The target is a DapH/DapD/GlmU-related protein from Streptococcus pneumoniae. Its binding site is formed by loops that present a patch of aromatic and aliphatic side chains, together with a few polar ones.

Target sequence: MTIQHHVTLGIKNDDRIIIGENCFIGAYAFILGNVKIGANSKIGAGTIVLHDVPDGSTVVNPVELKALASEANVQ

The starting design is a minibinder of 83 residues: SLSVNTMKALVQHLIQIQKSMKVKDKKKKARATRLAKRLYKKGKSKQDFVRSLKKILAIVQQIDAEVAQVVRRIIQVIAAAPS

Folding the sequences together gives this model.
């Protein structure tokens, strides 16, 4: 698992964030809430994650949070 | 719409990033950080957050392009959240 600089993982002591195997979390990323990041996922720099991310996902920039949710619903 | 607590958490994330900026214009850095801290303390609505973050963006984009992108992304997430 690789976590770059200035990554924020939740609010201290309030959130349970689970990060699967072989994930990459880019610089300035922010993950908030009780969120599971699926294995083999890549979180792009500056990405804001407020919902679970399926295994093998690539999630980039805040505008694409909406697009990613649409793609997950297509499954 | 995002909760006030979620919007404040995003602003706290930004405050930490801004405090670590290594930029030449320390006066603009200080002004941007002061605006973010005030927003954290006093922000109550989506409009409060968007308005103040746009002011912060106007300053930060003059001194740190990478952090300016973070501010833009926070604005987009807050503005785009369904009502």
């Amino acid at each position: 698992m690789t976590i770059q600089h200035h990554v924020t993982l939740g609010i201290k002591n309030d959130d349970r964030i689970i990060i699967g195997e072989n994930c990459f979390i880019g610089a300035y990323a922010f993950i908030l809430g009780n969120v599971k990041i699926g294995a083999n996922s890549k979180i792009g720099a500056g990405t804001i994650v407020l919902h679970d991310v399926p295994d093998g996902s690539t999630v980039v920039n805040p505008v694409e949070l909406k697009a990613l949710a649409s793609e997950a619903n297509v499954q | 719409s995002l909760s006030v607590n979620t919007m404040k958490a995003l602003v706290q994330h930004l405050i930490q990033i801004q405090k670590s900026m290594k930029v030449k214009d320390k006066k603009k850095k200080a002004r941007a950080t002061r605006l973010a801290k005030r927003l954290y303390k006093k922000g109550k609505s989506k409009q409060d957050f968007v308005r103040s973050l746009k002011k912060i963006l106007a300053i930060v984009q003059q001194i740190d392009a990478e952090v300016a992108q973070v501010v833009r992304r926070i604005i987009q997430v807050i503005a785009a959240a369904p009502s």

The binder meets the site with two helices. Along helix 1, its T6, A9, L10, H13, I17 and S20 cover target residues L32, I11, F30, I48, T8, Y28 and H6. From helix 4, its E66, V70, R73, I74 and V77 reach target residues Y28, A45, G46, I48, N61 and P62. All structures and effects on binding described here come from computation, not from measurement. Each mutant is built on and compared with the working design, the best one so far, which is initially the starting design.

The first mutant carries I17->V in helix 1, where the isoleucine rests against target H6 and Y28. Predicted affinity decreases. The mutant has no reliable pose on the target, so its contacts cannot be assigned. Valine is one carbon shorter and probably fills the space beside the two rings less completely.

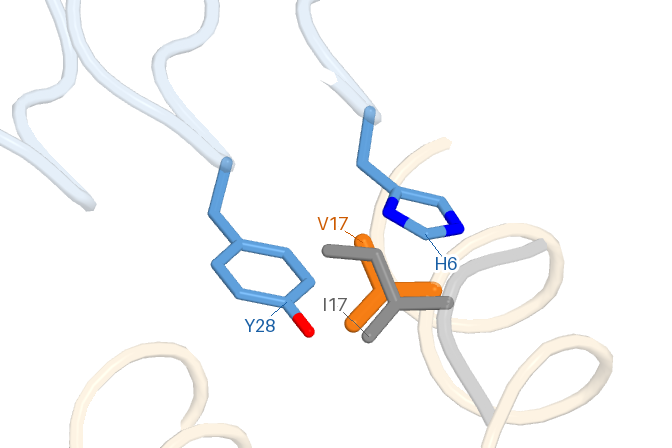
Close-up of I17->V with target H6 and Y28, showing the old side chain in gray, the new one in orange and target residues in blue. Only one of the repeated predictions is pictured each time, with dashes for its possible hydrogen bonds; the discussion ignores those that don't recur across predictions.

I17->T replaces the same isoleucine, next to target H6 and Y28, with a small hydroxyl-bearing residue. The modelled interface deteriorates sharply, and no dependable binding geometry emerges. Threonine resembles valine in shape, so the larger loss suggests that polarity here adds to the cost of a shorter side chain.

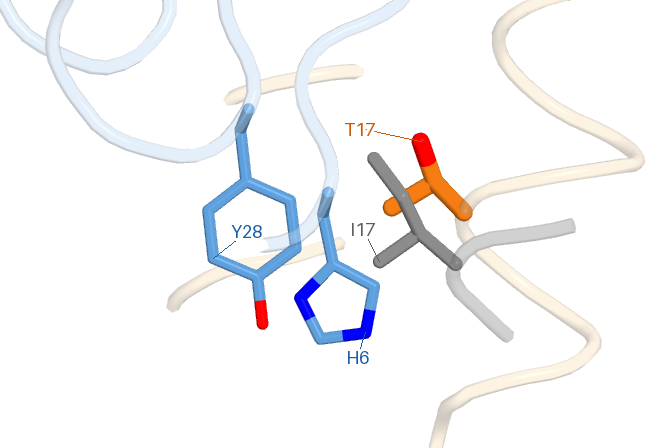
The I17->T change beside target H6 and Y28.

In helix 1, A9->H puts an imidazole ring in place of a methyl group that touches target I11 and F30. This mutant comes out far behind in the prediction. Its placement is uncertain, but a plausible explanation is that the helix lies too close to the target here to accommodate a large, polar ring.

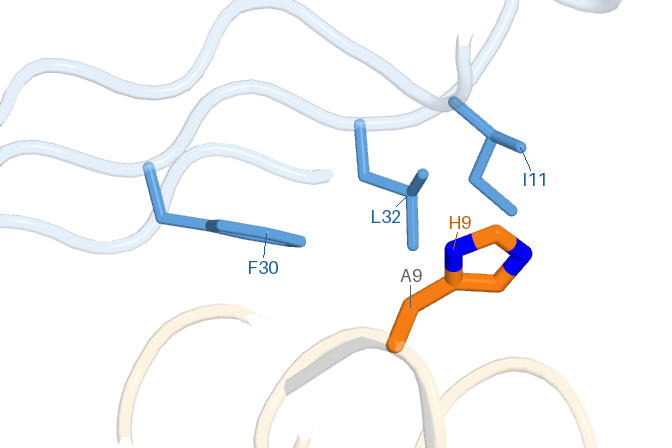
A9->H laid onto the earlier design's pose, with target I11, F30 and L32.

The neighbouring binder residue, L10, sits against target F30 and I48, and L10->W gives it a large aromatic side chain. The change is expected to hurt. The resulting complex is too uncertain to read contacts from. Tryptophan keeps the position hydrophobic, so its bulk or its flat, rigid shape is the likelier problem.

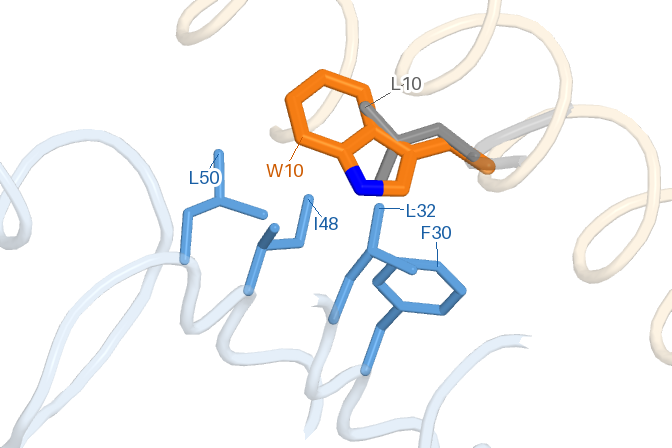
L10->W superimposed on the earlier design's pose, among target F30, L32, I48 and L50.

A9->D introduces a negative charge where the binder's alanine meets target I11 and F30. Predicted affinity decreases steeply, and the mutant cannot be placed with confidence. A carboxylate would probably have to shed water against these nonpolar side chains with little compensation. Like histidine, aspartate is both larger and more polar than alanine, so the two effects cannot be separated.

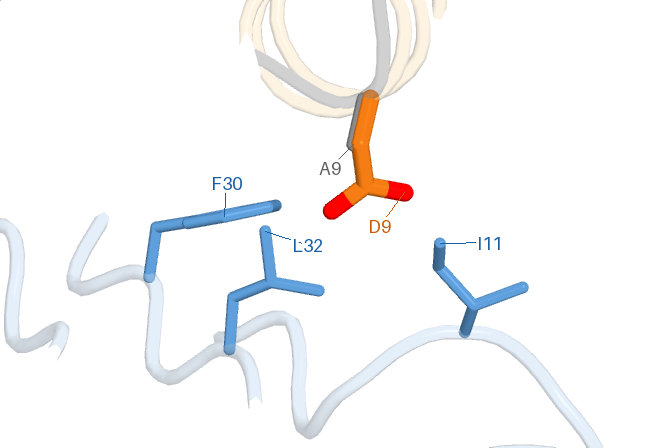
A9->D laid onto the earlier design's pose, near target I11, F30 and L32.

With I17->E, a flexible acidic side chain replaces the isoleucine that contacts target H6 and Y28. The change is predicted to be very harmful. No trustworthy pose shows whether the glutamate reaches either ring, but any hydrogen bond it might offer apparently fails to make up for the lost nonpolar packing.

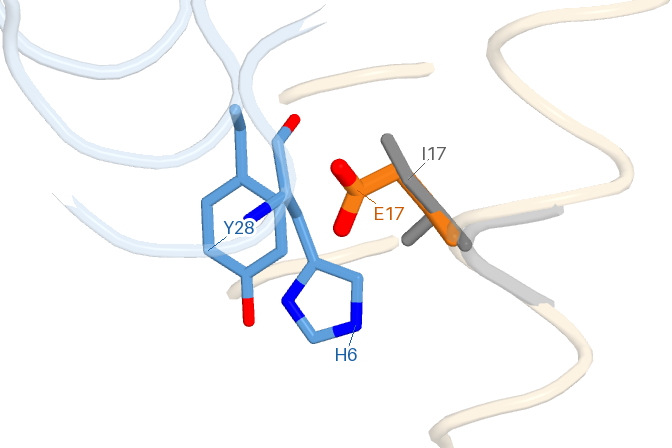
I17->E placed on the earlier design's pose, with target H6 and Y28.

A80->W enlarges a helix 4 alanine that has no consistent contact with the target. The modelled interface deteriorates greatly, leaving the binder without a well-defined position. The contacts do not explain this result, although the indole could disturb the binder's own helix packing.

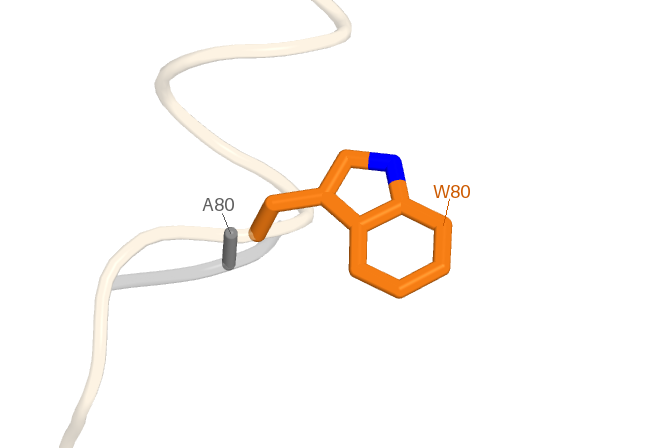
The A80->W change, with no target residue near enough to be drawn.

H13->L alters a helix 1 residue with several partners. The histidine forms hydrogen bonds with target T8 and the backbone of target Y28, and it lies against the target's T8, Y28 and F30. The mutant falls far behind the working design in the prediction and has no credible pose. Leucine can supply nonpolar surface, but its side chain cannot form hydrogen bonds, which suggests that the polar ring helps to position the helix.

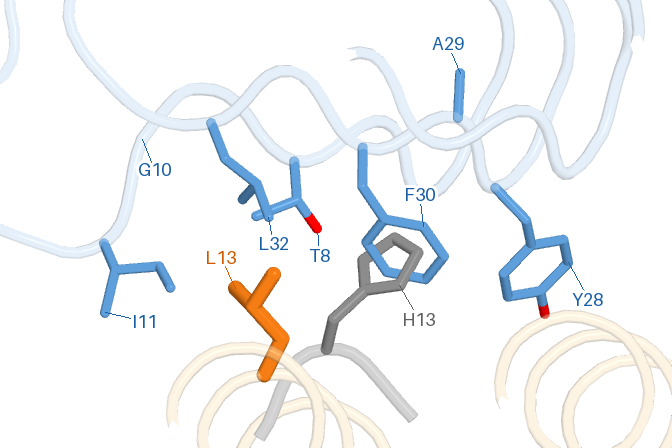
H13->L surrounded by target residues including T8, Y28, A29 and F30.

I17->M exchanges the branched side chain next to target H6 and Y28 for an unbranched hydrophobic one of similar volume. A large decrease in predicted affinity follows, and the new contacts cannot be established. Hydrophobicity alone therefore seems insufficient. Taken with the valine, threonine and glutamate mutants, this result points to a preference for the particular length and branching of isoleucine.

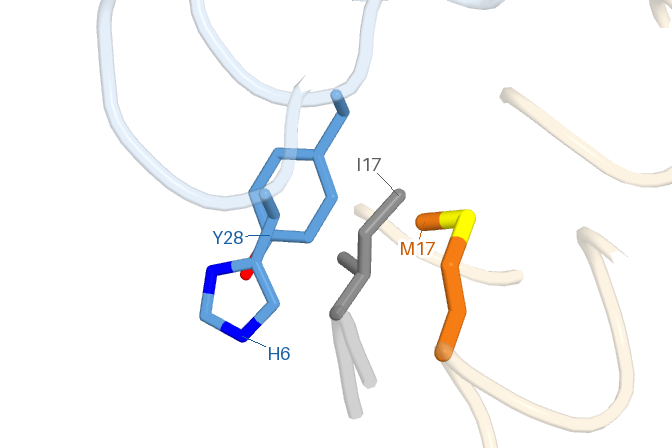
The I17->M change next to target H6 and Y28.

Q16->N shortens a helix 1 amide side chain that makes no persistent contact with the target. Predicted affinity increases, and this mutant becomes the working design. The asparagine has no persistent target contact either, so direct interactions do not account for the gain. An indirect effect on the adjacent binder residues H13 and I17 is possible.

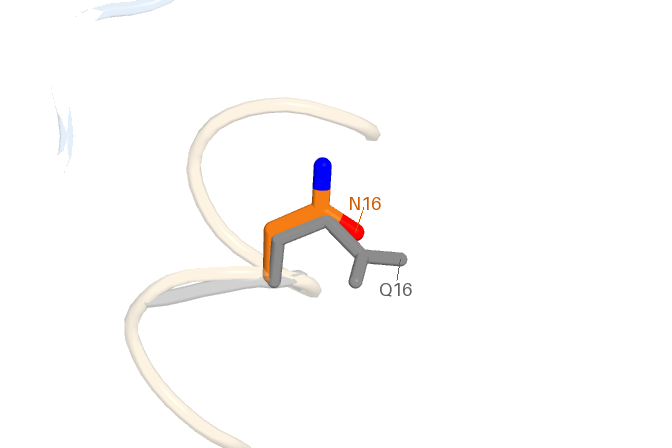
Q16->N with the old binder laid onto the new pose and no target residue close enough to be drawn.

One turn further along helix 1, S20->D replaces a serine that touches target H6 and forms a hydrogen bond with it. The modelled interface improves, and the change is carried forward together with Q16->N. Aspartate keeps both kinds of contact with the same histidine. Its carboxylate is probably a better hydrogen-bond acceptor than the serine hydroxyl, especially if the imidazole carries some positive charge.

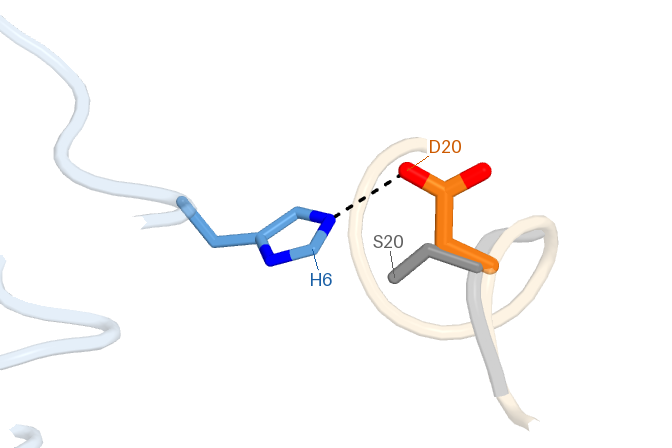
S20->D beside target H6, with the old binder laid onto the new pose.

N5->L places a hydrophobic residue early in helix 1, where the asparagine only grazes target I11. The change is predicted to be harmless but brings no clear benefit, so the working design keeps N5. The leucine does settle against target I11, and binder R73 gains a contact with target V63. These additions may be too peripheral to contribute much.

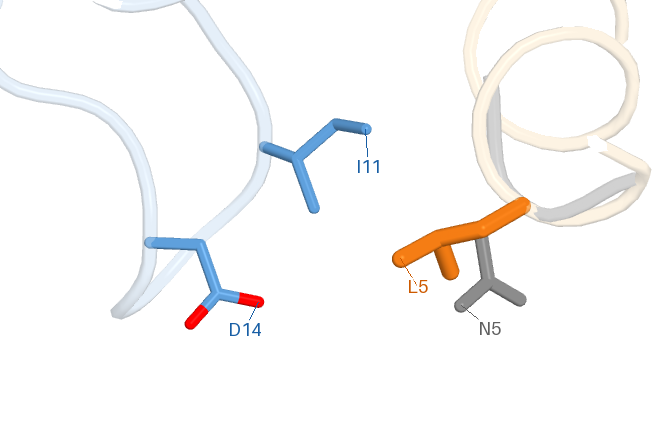
N5->L near target I11 and D14, with the old binder superimposed on the new pose.

In helix 4, V77->M lengthens a side chain that leans on target I48. The mutant comes out behind in the prediction. Methionine still touches the same isoleucine, so no lost partner explains the result. The compact valine may simply make this contact with less loss of side-chain freedom.

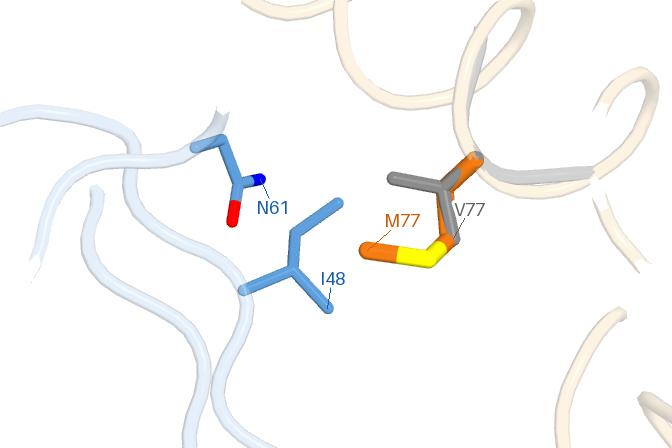
V77->M with target I48 and N61, the old binder laid onto the new pose.

L10->Y substitutes a phenol ring for the binder leucine that contacts target F30 and I48. This is expected to hurt considerably. Tyrosine retains both partners and binder R73 gains a hydrogen bond to the backbone of target G46, but binder A9 loses its contact with target F30. The ring may nudge helix 1 out of its close fit, consistent with the unfavorable prediction for tryptophan at this position.

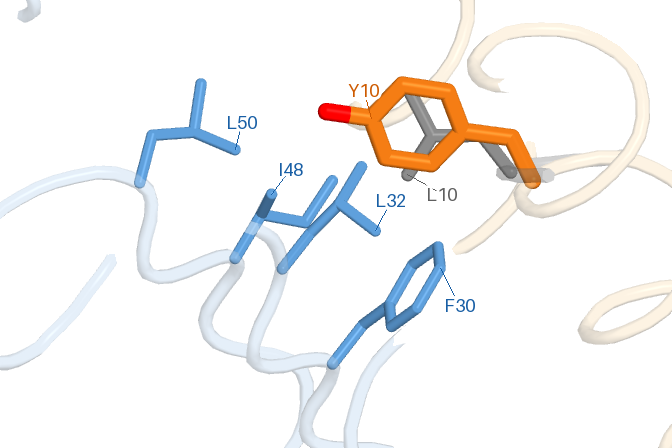
The L10->Y change among target F30, L32, I48 and L50.

V70->L adds a carbon and shifts the branch point of a helix 4 residue that lies against target Y28. The modelled interface deteriorates. Leucine makes only glancing contact with target Y28 and G46, while binder R73 picks up a hydrogen bond to the backbone of target N61. The likely cost is looser packing on the tyrosine, which the added bond does not appear to offset.

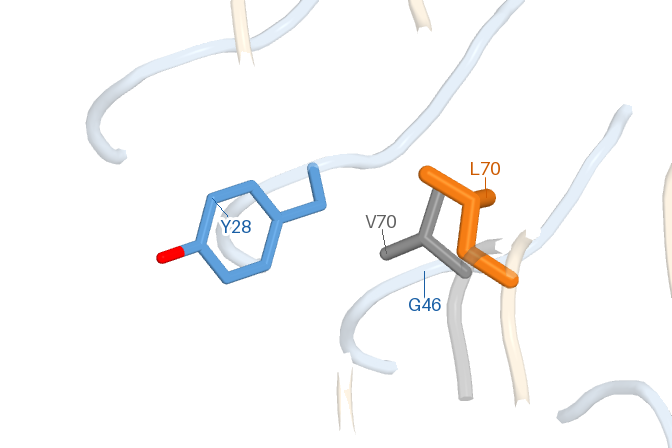
The V70->L change beside target Y28 and G46.

P82->Y replaces a loop proline near the binder's C terminus that has no lasting contact with the target. Predicted affinity decreases, and the proline is retained. The tyrosine reaches target N73, outside the main site. A contact between two chain ends may be worth little, and removing the proline may make the binder's tail more mobile.

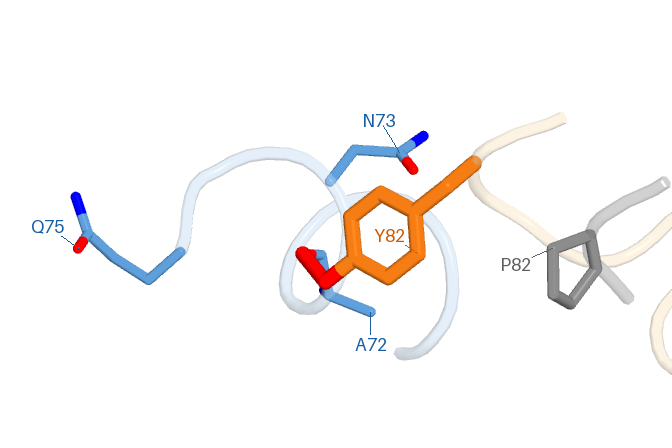
P82->Y near target A72, N73 and Q75, with the old binder laid onto the new pose.

The best design overall combines Q16->N and S20->D: SLSVNTMKALVQHLINIQKDMKVKDKKKKARATRLAKRLYKKGKSKQDFVRSLKKILAIVQQIDAEVAQVVRRIIQVIAAAPS

It comes out far ahead of the starting design in the prediction, and its interface is modelled with moderate confidence.

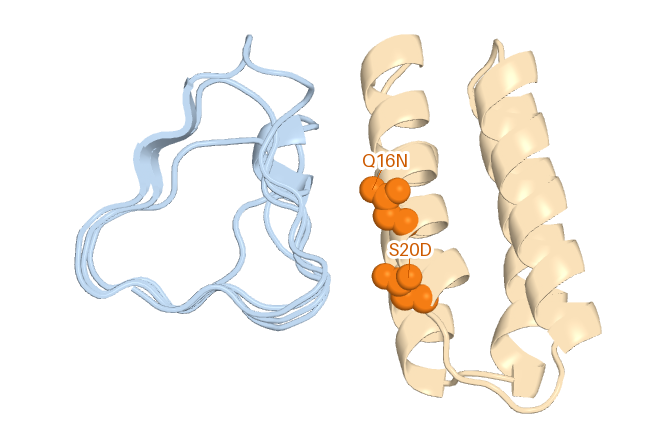
The whole final complex, with the target in pale blue, the binder in pale orange and the side chains that differ from the start as orange spheres.

For this target, the predictions favor a closely fitted helix 1 with specific side-chain shapes. They prefer a small alanine at binder position 9 against target I11 and F30, leucine at 10 against target F30 and I48, and isoleucine at 17 against target H6 and Y28. Polar residues are favored where they have a hydrogen-bond partner: histidine at 13 for target T8 and the Y28 backbone, and aspartate at 20 for target H6. Asparagine is preferred to glutamine at binder position 16, although it has no steady partner on the target. On helix 4, compact valines at 70 and 77 suit target Y28 and I48, respectively. Binder T6, E66 and R73 complete the interface at target L32, Y28 and N61, but no mutant tests them.

The predictions argue against larger polar residues at binder position 9, aromatic rings at 10, loss of the hydrogen-bonding ring at 13, and shorter, polar or unbranched side chains at 17. They also disfavor longer side chains at 70 and 77 and bulky aromatics at 80 and 82. Extra contacts at the margins do not by themselves raise predicted affinity, and preserving the fit around target H6, Y28, F30 and I48 appears to matter more.